# Substitutions in a minibinder against a DUF2771 protein

The target is a DUF2771 domain-containing protein from Actinomycetes.

Target sequence: MTAAFIRGKRRRAAAAVGAVTFGLVALSACDKPTPLATVTVGTNTVTTEAVCLDEGTKLDEAALTKCLSSKAPKTIKVKPGDKVRVGVEPKIADEGWIVATGGVQKTAQTKQTYTSLDGQSLFVNQQAQRMEKTTVLSVVTSDGVWNVKLELDND

Starting binder sequence: SYERILEAVRGLIEAARDFDGRLYRIVREAYREIRRRGLEDERVRKILRRAYKGVEALVERLRRAEQTPEVRRALRRAKNYGLQLFLYLRANQ

Co-folded model of the target and the binder:
């Protein structure tokens, strides 16, 4: 007990320096959020992490399909006539990103941190020739996917 | 959509030029056939599916290569324009 106590104190002091360094690395590895995407409609804003993010992500059909179909963590309502504003952190912008809804590309690729879209057009499903009541807006880069559910609010 | 896919195929030509001779020829053919026949032509869609599979292979090879500035540039182009081609093909299945 005495040797362990004395060793514990000195190891605690050296471990405090090492534990601080080790702990900072561990905290960074365990709980670091992804870069964020933000969707704003009027005064309402949702911010979300990536549903898929992997630096060096393979361009893989199955993986991309799964990511695009992943449940959106956040939902925002869109009224007819609203603009939908999409903002991304600089890391996302620098990679180059597009907006898709229902997996259909709606914008050209951009490196800007911000774009604005006509909200009603995001719910058009040209394949099925109908207006959807809900859709998933995806920010898509070569490394990741960010999903936000949009709900059309006709009230 | 026509202009976006044409630009994506041009970008894939640039990505493949120095790294994958087979893909380079496929995406050059795709570019010519899009201009000649339009995106709705079945033969064009077939070539674009072949191009996409080639892009998947190119991306994998470039990820494993030494990451020189040239490799990084080609990889970024292949991933970005390949993604746009994938979304188009998925939507027009």

The structures and binding changes described here come from computer predictions, not laboratory measurements.

## Arg90→Tyr

What does tyrosine do in place of Arg90, on the binder's fourth helix? Predicted binding is far weaker than for the starting design, which remains the baseline. Arg90 only grazes the target's Thr65, Leu68, Ser69, Gly102 and Gly103. The variant has no reliable placement on the target, and such light contacts do not explain the loss.

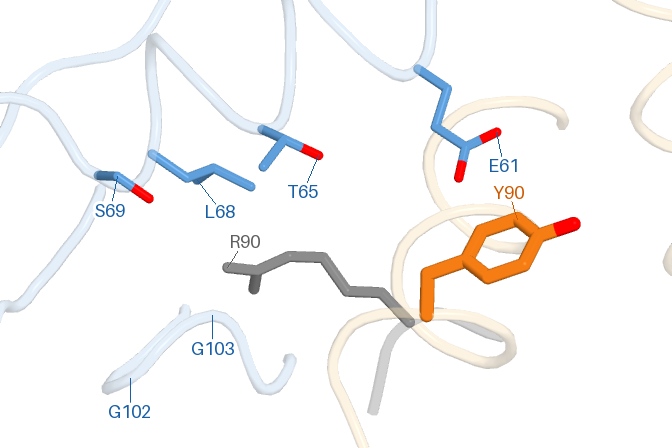
Arg90→Tyr overlaid on the baseline pose, with the old side chain in gray, the new one in orange and target residues, including Thr65, Leu68 and Ser69, in blue. Here and below, any dashes link polar atoms that lie close in one sampled model; the discussion ignores those that don't recur across predictions.

## Arg63→Glu

How does reversing a charge on the binder's third helix play out? Arg63→Glu is predicted to weaken binding greatly. Arg63 lies near the target's Lys58, so glutamate could in principle turn repulsion into attraction. Yet no dependable complex emerges, a result that this charge pairing cannot account for.

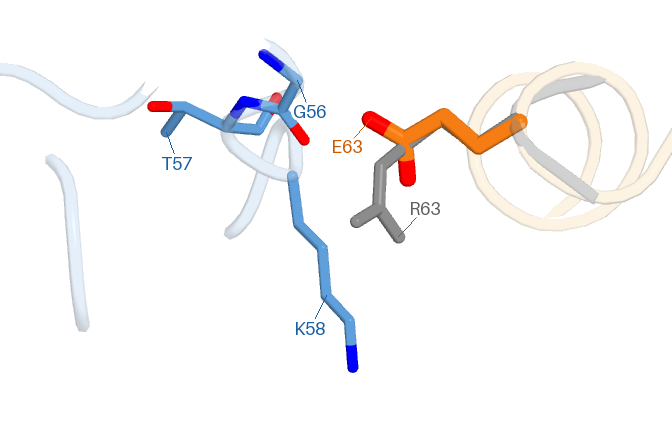
Arg63→Glu overlaid on the baseline pose, beside target residues Gly56, Thr57 and Lys58.

## Lys79→Asp

What about a charge reversal on the fourth helix? With Lys79→Asp, the modelled interaction gets much weaker. Lys79 rests against the target's Ser142 and forms a salt bridge with its Asp143. The variant's position is uncertain, but a short, negative aspartate would probably forfeit that attraction.

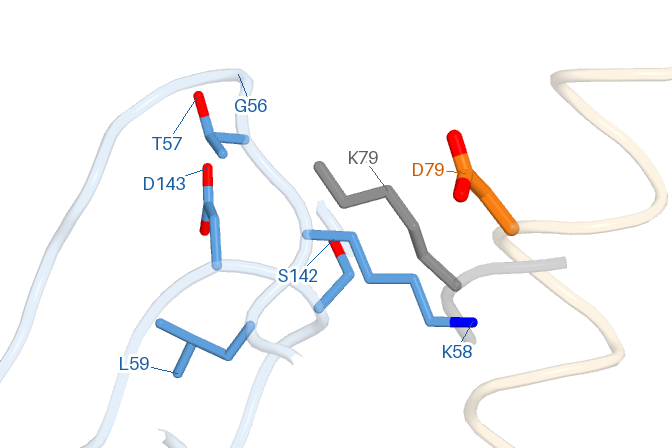
Lys79→Asp, with target residues including Lys58, Ser142 and Asp143.

## Arg90→Phe

How does phenylalanine fare at binder position 90? Arg90→Phe gives a far poorer predicted binder. A rigid, nonpolar ring replaces the flexible, charged side chain that brushes the target around Leu68 and Ser69. No convincing bound arrangement is found, so the cause stays unclear.

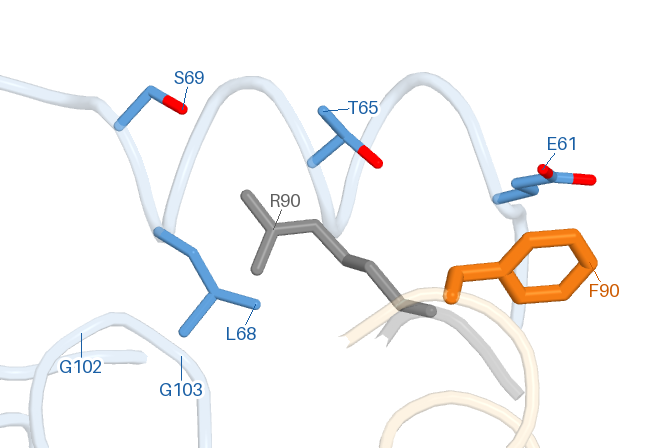
Arg90→Phe overlaid on the baseline pose, near target residues Thr65, Leu68 and Ser69.

## Leu87→Tyr

What happens when Leu87, on the binder's fourth helix, becomes tyrosine? The substitution is predicted to impair binding severely. Leu87 makes a hydrophobic contact with the target's Ile98. The variant cannot be placed reliably, perhaps because a larger ring with a polar hydroxyl fits that spot poorly.

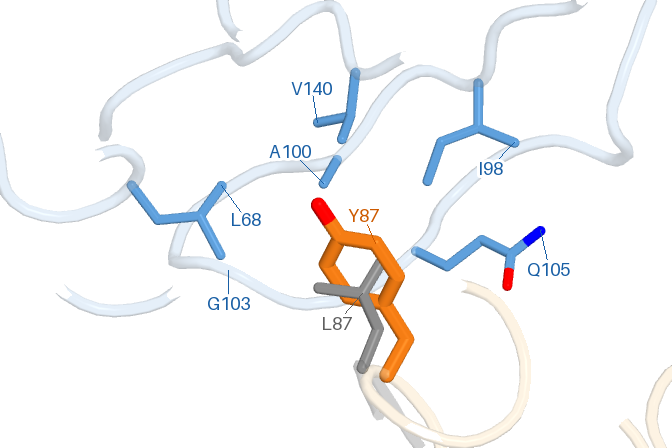
Leu87→Tyr, with target residues including Leu68, Ile98 and Val140.

## Ala91→Tyr

And a tyrosine one turn farther along the helix? Ala91→Tyr makes predicted binding much weaker. The small alanine just reaches the target's Val104 and Gln127. There may be too little room for a ring, though the variant yields no trustworthy complex in which to check.

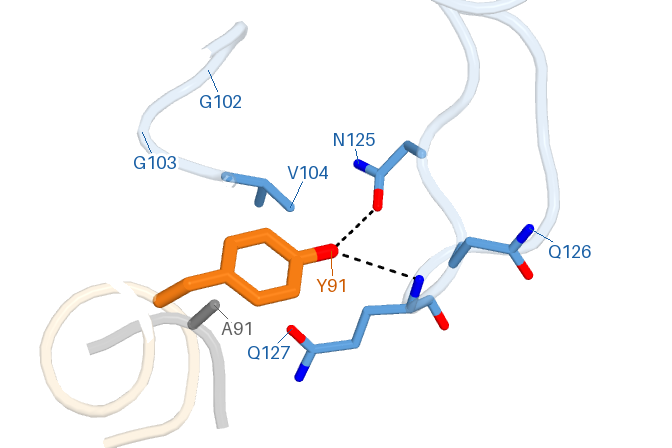
Ala91→Tyr, with target residues including Gly103, Val104 and Gln127.

## Gly82→Gln

What comes of adding a side chain at position 82 of the fourth helix? Gly82→Gln is predicted to weaken binding sharply. The glycine makes only glancing contact with the target's Leu59. Glutamine's length may be hard to accommodate, but the variant's placement is too uncertain to show a clash.

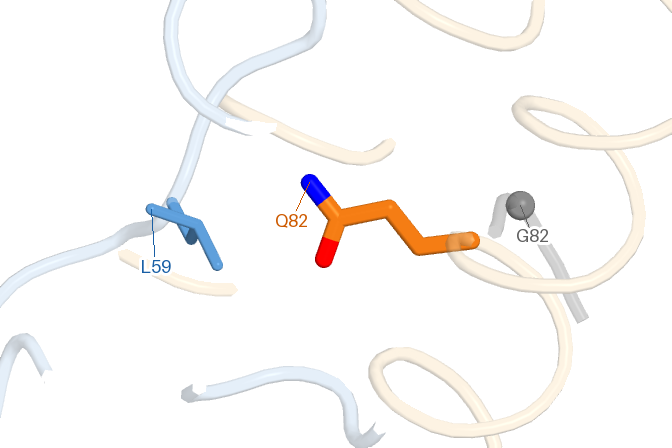
Gly82→Gln beside the target's Leu59.

## Gly82→Asn

How does asparagine do at the same position? With Gly82→Asn, predicted binding is stronger, and this variant becomes the baseline.

Asn82 makes no consistent contact with the target, and the differences appear elsewhere. The binder's Val59 now lies against the target's Lys58, and its Leu83 against the target's Ile98. Binder Tyr52 leaves target Leu59, while binder Glu56 no longer sits close to the like charge of target Asp60.

Asparagine carries the same amide as glutamine on a chain one carbon shorter. It may be just small enough to fit while nudging its neighbors, which would make the benefit indirect.

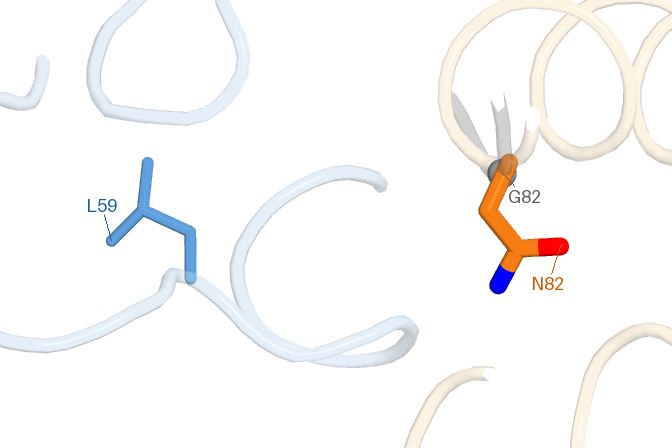
Gly82→Asn beside the target's Leu59.

## Tyr52→Arg

What if Tyr52, on the binder's third helix, becomes arginine? The modelled interaction gets far weaker. In the current baseline, Tyr52 leans against the target's Glu61. Arginine could in principle pair with that acid, but the variant finds no well-defined position. The ring's shape may matter more here than an added positive charge.

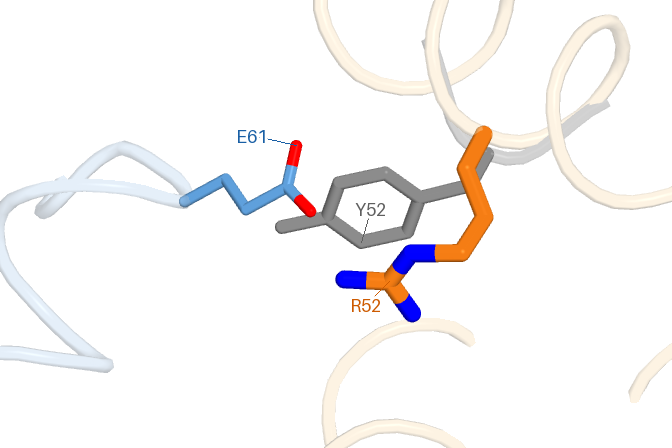
Tyr52→Arg overlaid on the baseline pose, beside the target's Glu61.

## Arg4→Phe

What does an aromatic ring do on the binder's first helix? Arg4→Phe is predicted to strengthen binding, and it joins Asn82 in the baseline.

Arg4 touches the target's Gln105, whereas Phe4 lies along the whole loop segment of Gln105, Lys106, Thr107 and Ala108. A flat ring can cover the backbone and side-chain carbons of even a polar loop, which plausibly explains the gain.

Elsewhere, binder Gln84 settles against target Gln105, and binder Arg63 loses contact with target Thr57. The binder's Glu56 gives up a hydrogen bond to the backbone of the target's Glu61, but also escapes that residue's negative charge.

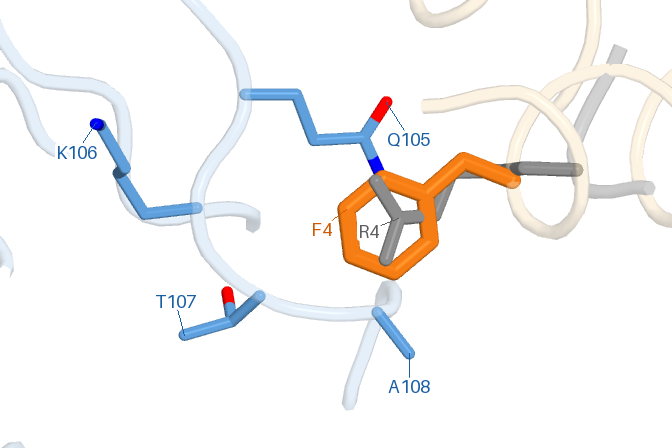
Arg4→Phe, with target residues Gln105, Lys106, Thr107 and Ala108.

## Phe4→Ser

How does a small polar residue compare at that site? Phe4→Ser gives a poorer predicted binder, so Phe4 stays. Serine keeps no lasting contact with the target loop. Binder Gln84 also loses its hydrogen bond and packing with target Gln105, and binder Leu83 parts from target Leu64.

The binder's Glu56 regains both its backbone hydrogen bond and its like-charge encounter with the target's Glu61. The result supports the idea that position 4 contributes by covering the loop.

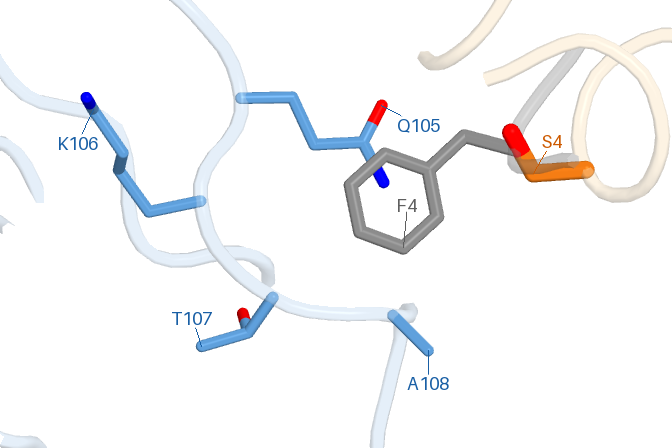
Phe4→Ser, with target residues Gln105, Lys106, Thr107 and Ala108.

## Arg90→Tyr with Phe4 and Asn82

What does Arg90→Tyr do in the current baseline? Predicted binding is about the same, and arginine is retained. Here Arg90 sits against the target's Leu68 and hydrogen-bonds to its Ser69, while Tyr90 instead meets the target's Glu61. Binder Ala91 gains contact with target Gly103, but binder Arg49 loses its salt bridge to Glu61.

These changes may roughly cancel. The same substitution greatly weakens predicted binding in the starting design, so its effect appears to depend on the rest of the binder.

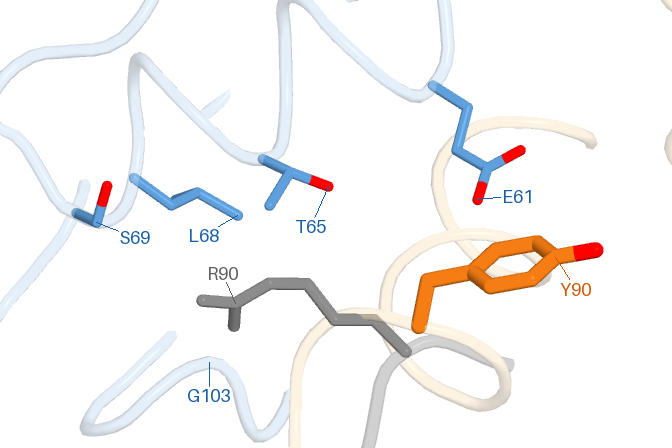
Arg90→Tyr, with target residues including Glu61, Leu68 and Ser69.

## Lys79→Tyr

What follows when tyrosine replaces the binder's Lys79? Predicted binding is far weaker. In this baseline, the lysine touches the target's Lys58 and Ser142, and its salt bridge is with the target's Glu95. The variant has no reliable bound arrangement. Both aspartate and tyrosine remove the positive charge, suggesting that pairing with a target acid matters here.

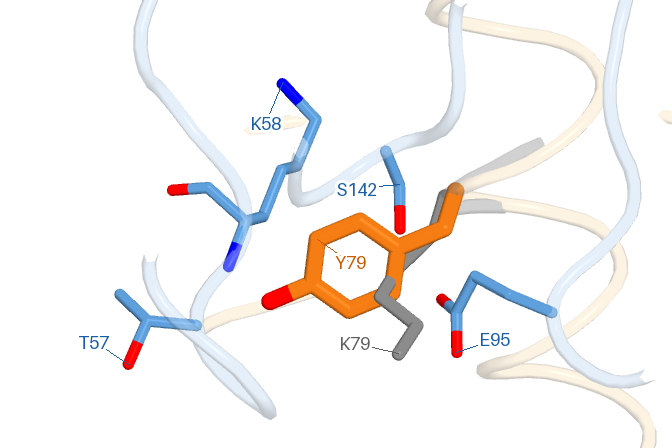
Lys79→Tyr overlaid on the baseline pose, near target residues Lys58, Glu95 and Ser142.

## Arg76→Phe

How does the binder respond to phenylalanine in place of Arg76, on its fourth helix? The substitution is predicted to improve binding and is carried into the baseline.

Arg76 holds a positive charge close to the target's Lys111. Phe76 instead nestles against that lysine and the target's Gly96 and Gln109. The ring probably both relieves repulsion and adds packing, since lysine's hydrocarbon stem is a reasonable partner for an aromatic side chain. This variant cannot separate the two effects.

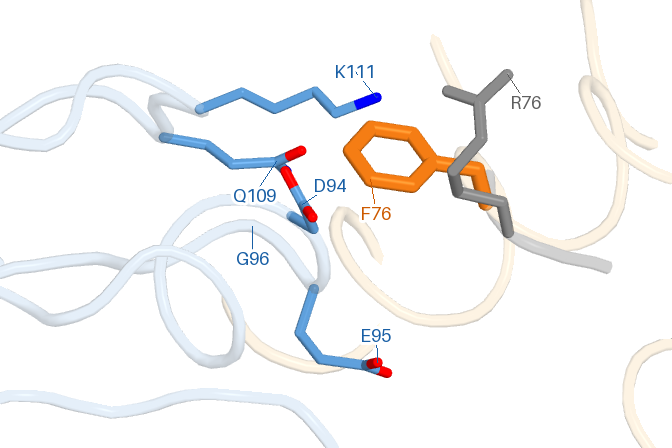
Arg76→Phe, with target residues including Gly96, Gln109 and Lys111.

## Asn80→Asp

What is the effect of swapping an amide for an acid one turn along? With Asn80→Asp, the modelled interaction gets much weaker, and Asn80 is kept. The asparagine hydrogen-bonds to the backbone of the target's Glu95 and touches its Gln109.

Aspartate has nearly the same shape, but its charged side chain cannot donate a hydrogen bond and would sit near an acidic residue. Either could explain the loss, although the variant's own contacts cannot be established.

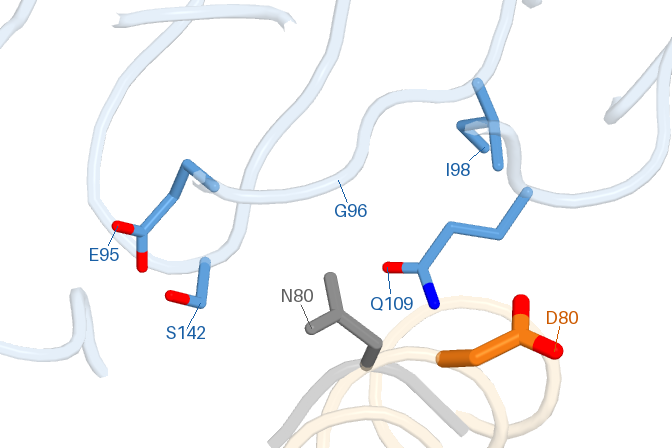
Asn80→Asp, with target residues including Glu95, Gly96 and Gln109.

## The resulting design and what the predictions favor

The best design combines Arg4→Phe, Arg76→Phe and Gly82→Asn. It is a far better predicted binder than the starting design, and its interface is modelled with confidence.

Final binder sequence: SYEFILEAVRGLIEAARDFDGRLYRIVREAYREIRRRGLEDERVRKILRRAYKGVEALVERLRRAEQTPEVRRALFRAKNYNLQLFLYLRANQ

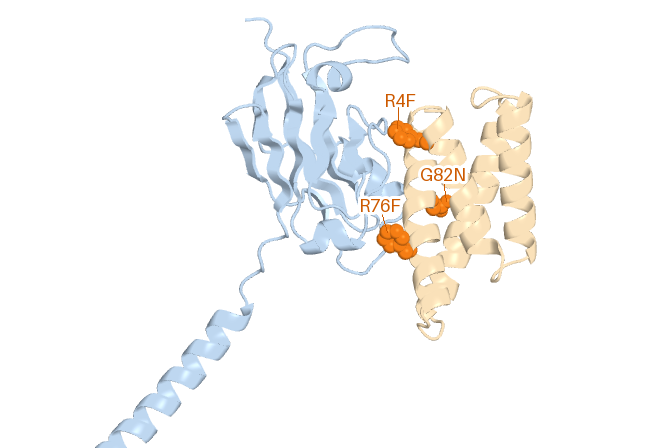
The final complex, with the target in pale blue, the binder in pale orange and the substituted side chains Phe4, Phe76 and Asn82 as orange spheres.

The predictions favor a hydrophobic center on the binder's fourth helix. There, Leu83 meets the target's Leu64, Val140 and Thr141, Phe86 lies along the target helix bearing Leu64 and Leu68, and Leu87 covers the target's Ile98. Phenylalanine is also favored at binder position 4, against the target loop from Gln105 to Ala108, and at position 76, beside the target's Gln109 and Lys111.

Around that center, the predictions favor specific polar partners: a positive lysine at binder position 79 for the target's Glu95, and a neutral amide at 80 for the same residue's backbone. The third helix brings Arg49, Tyr52 and Lys53 to the target's Glu61, and Glu56 and Val59 to the target's Lys58. Asparagine is preferred at binder position 82, apparently for indirect reasons.

In the binder, the predictions argue against acids at 63, 79 and 80, tyrosine at 79, 87 and 91, arginine at 52, glutamine at 82 and serine at 4. Arginine remains the safer choice at 90, where an aromatic ring at best leaves predicted binding about the same.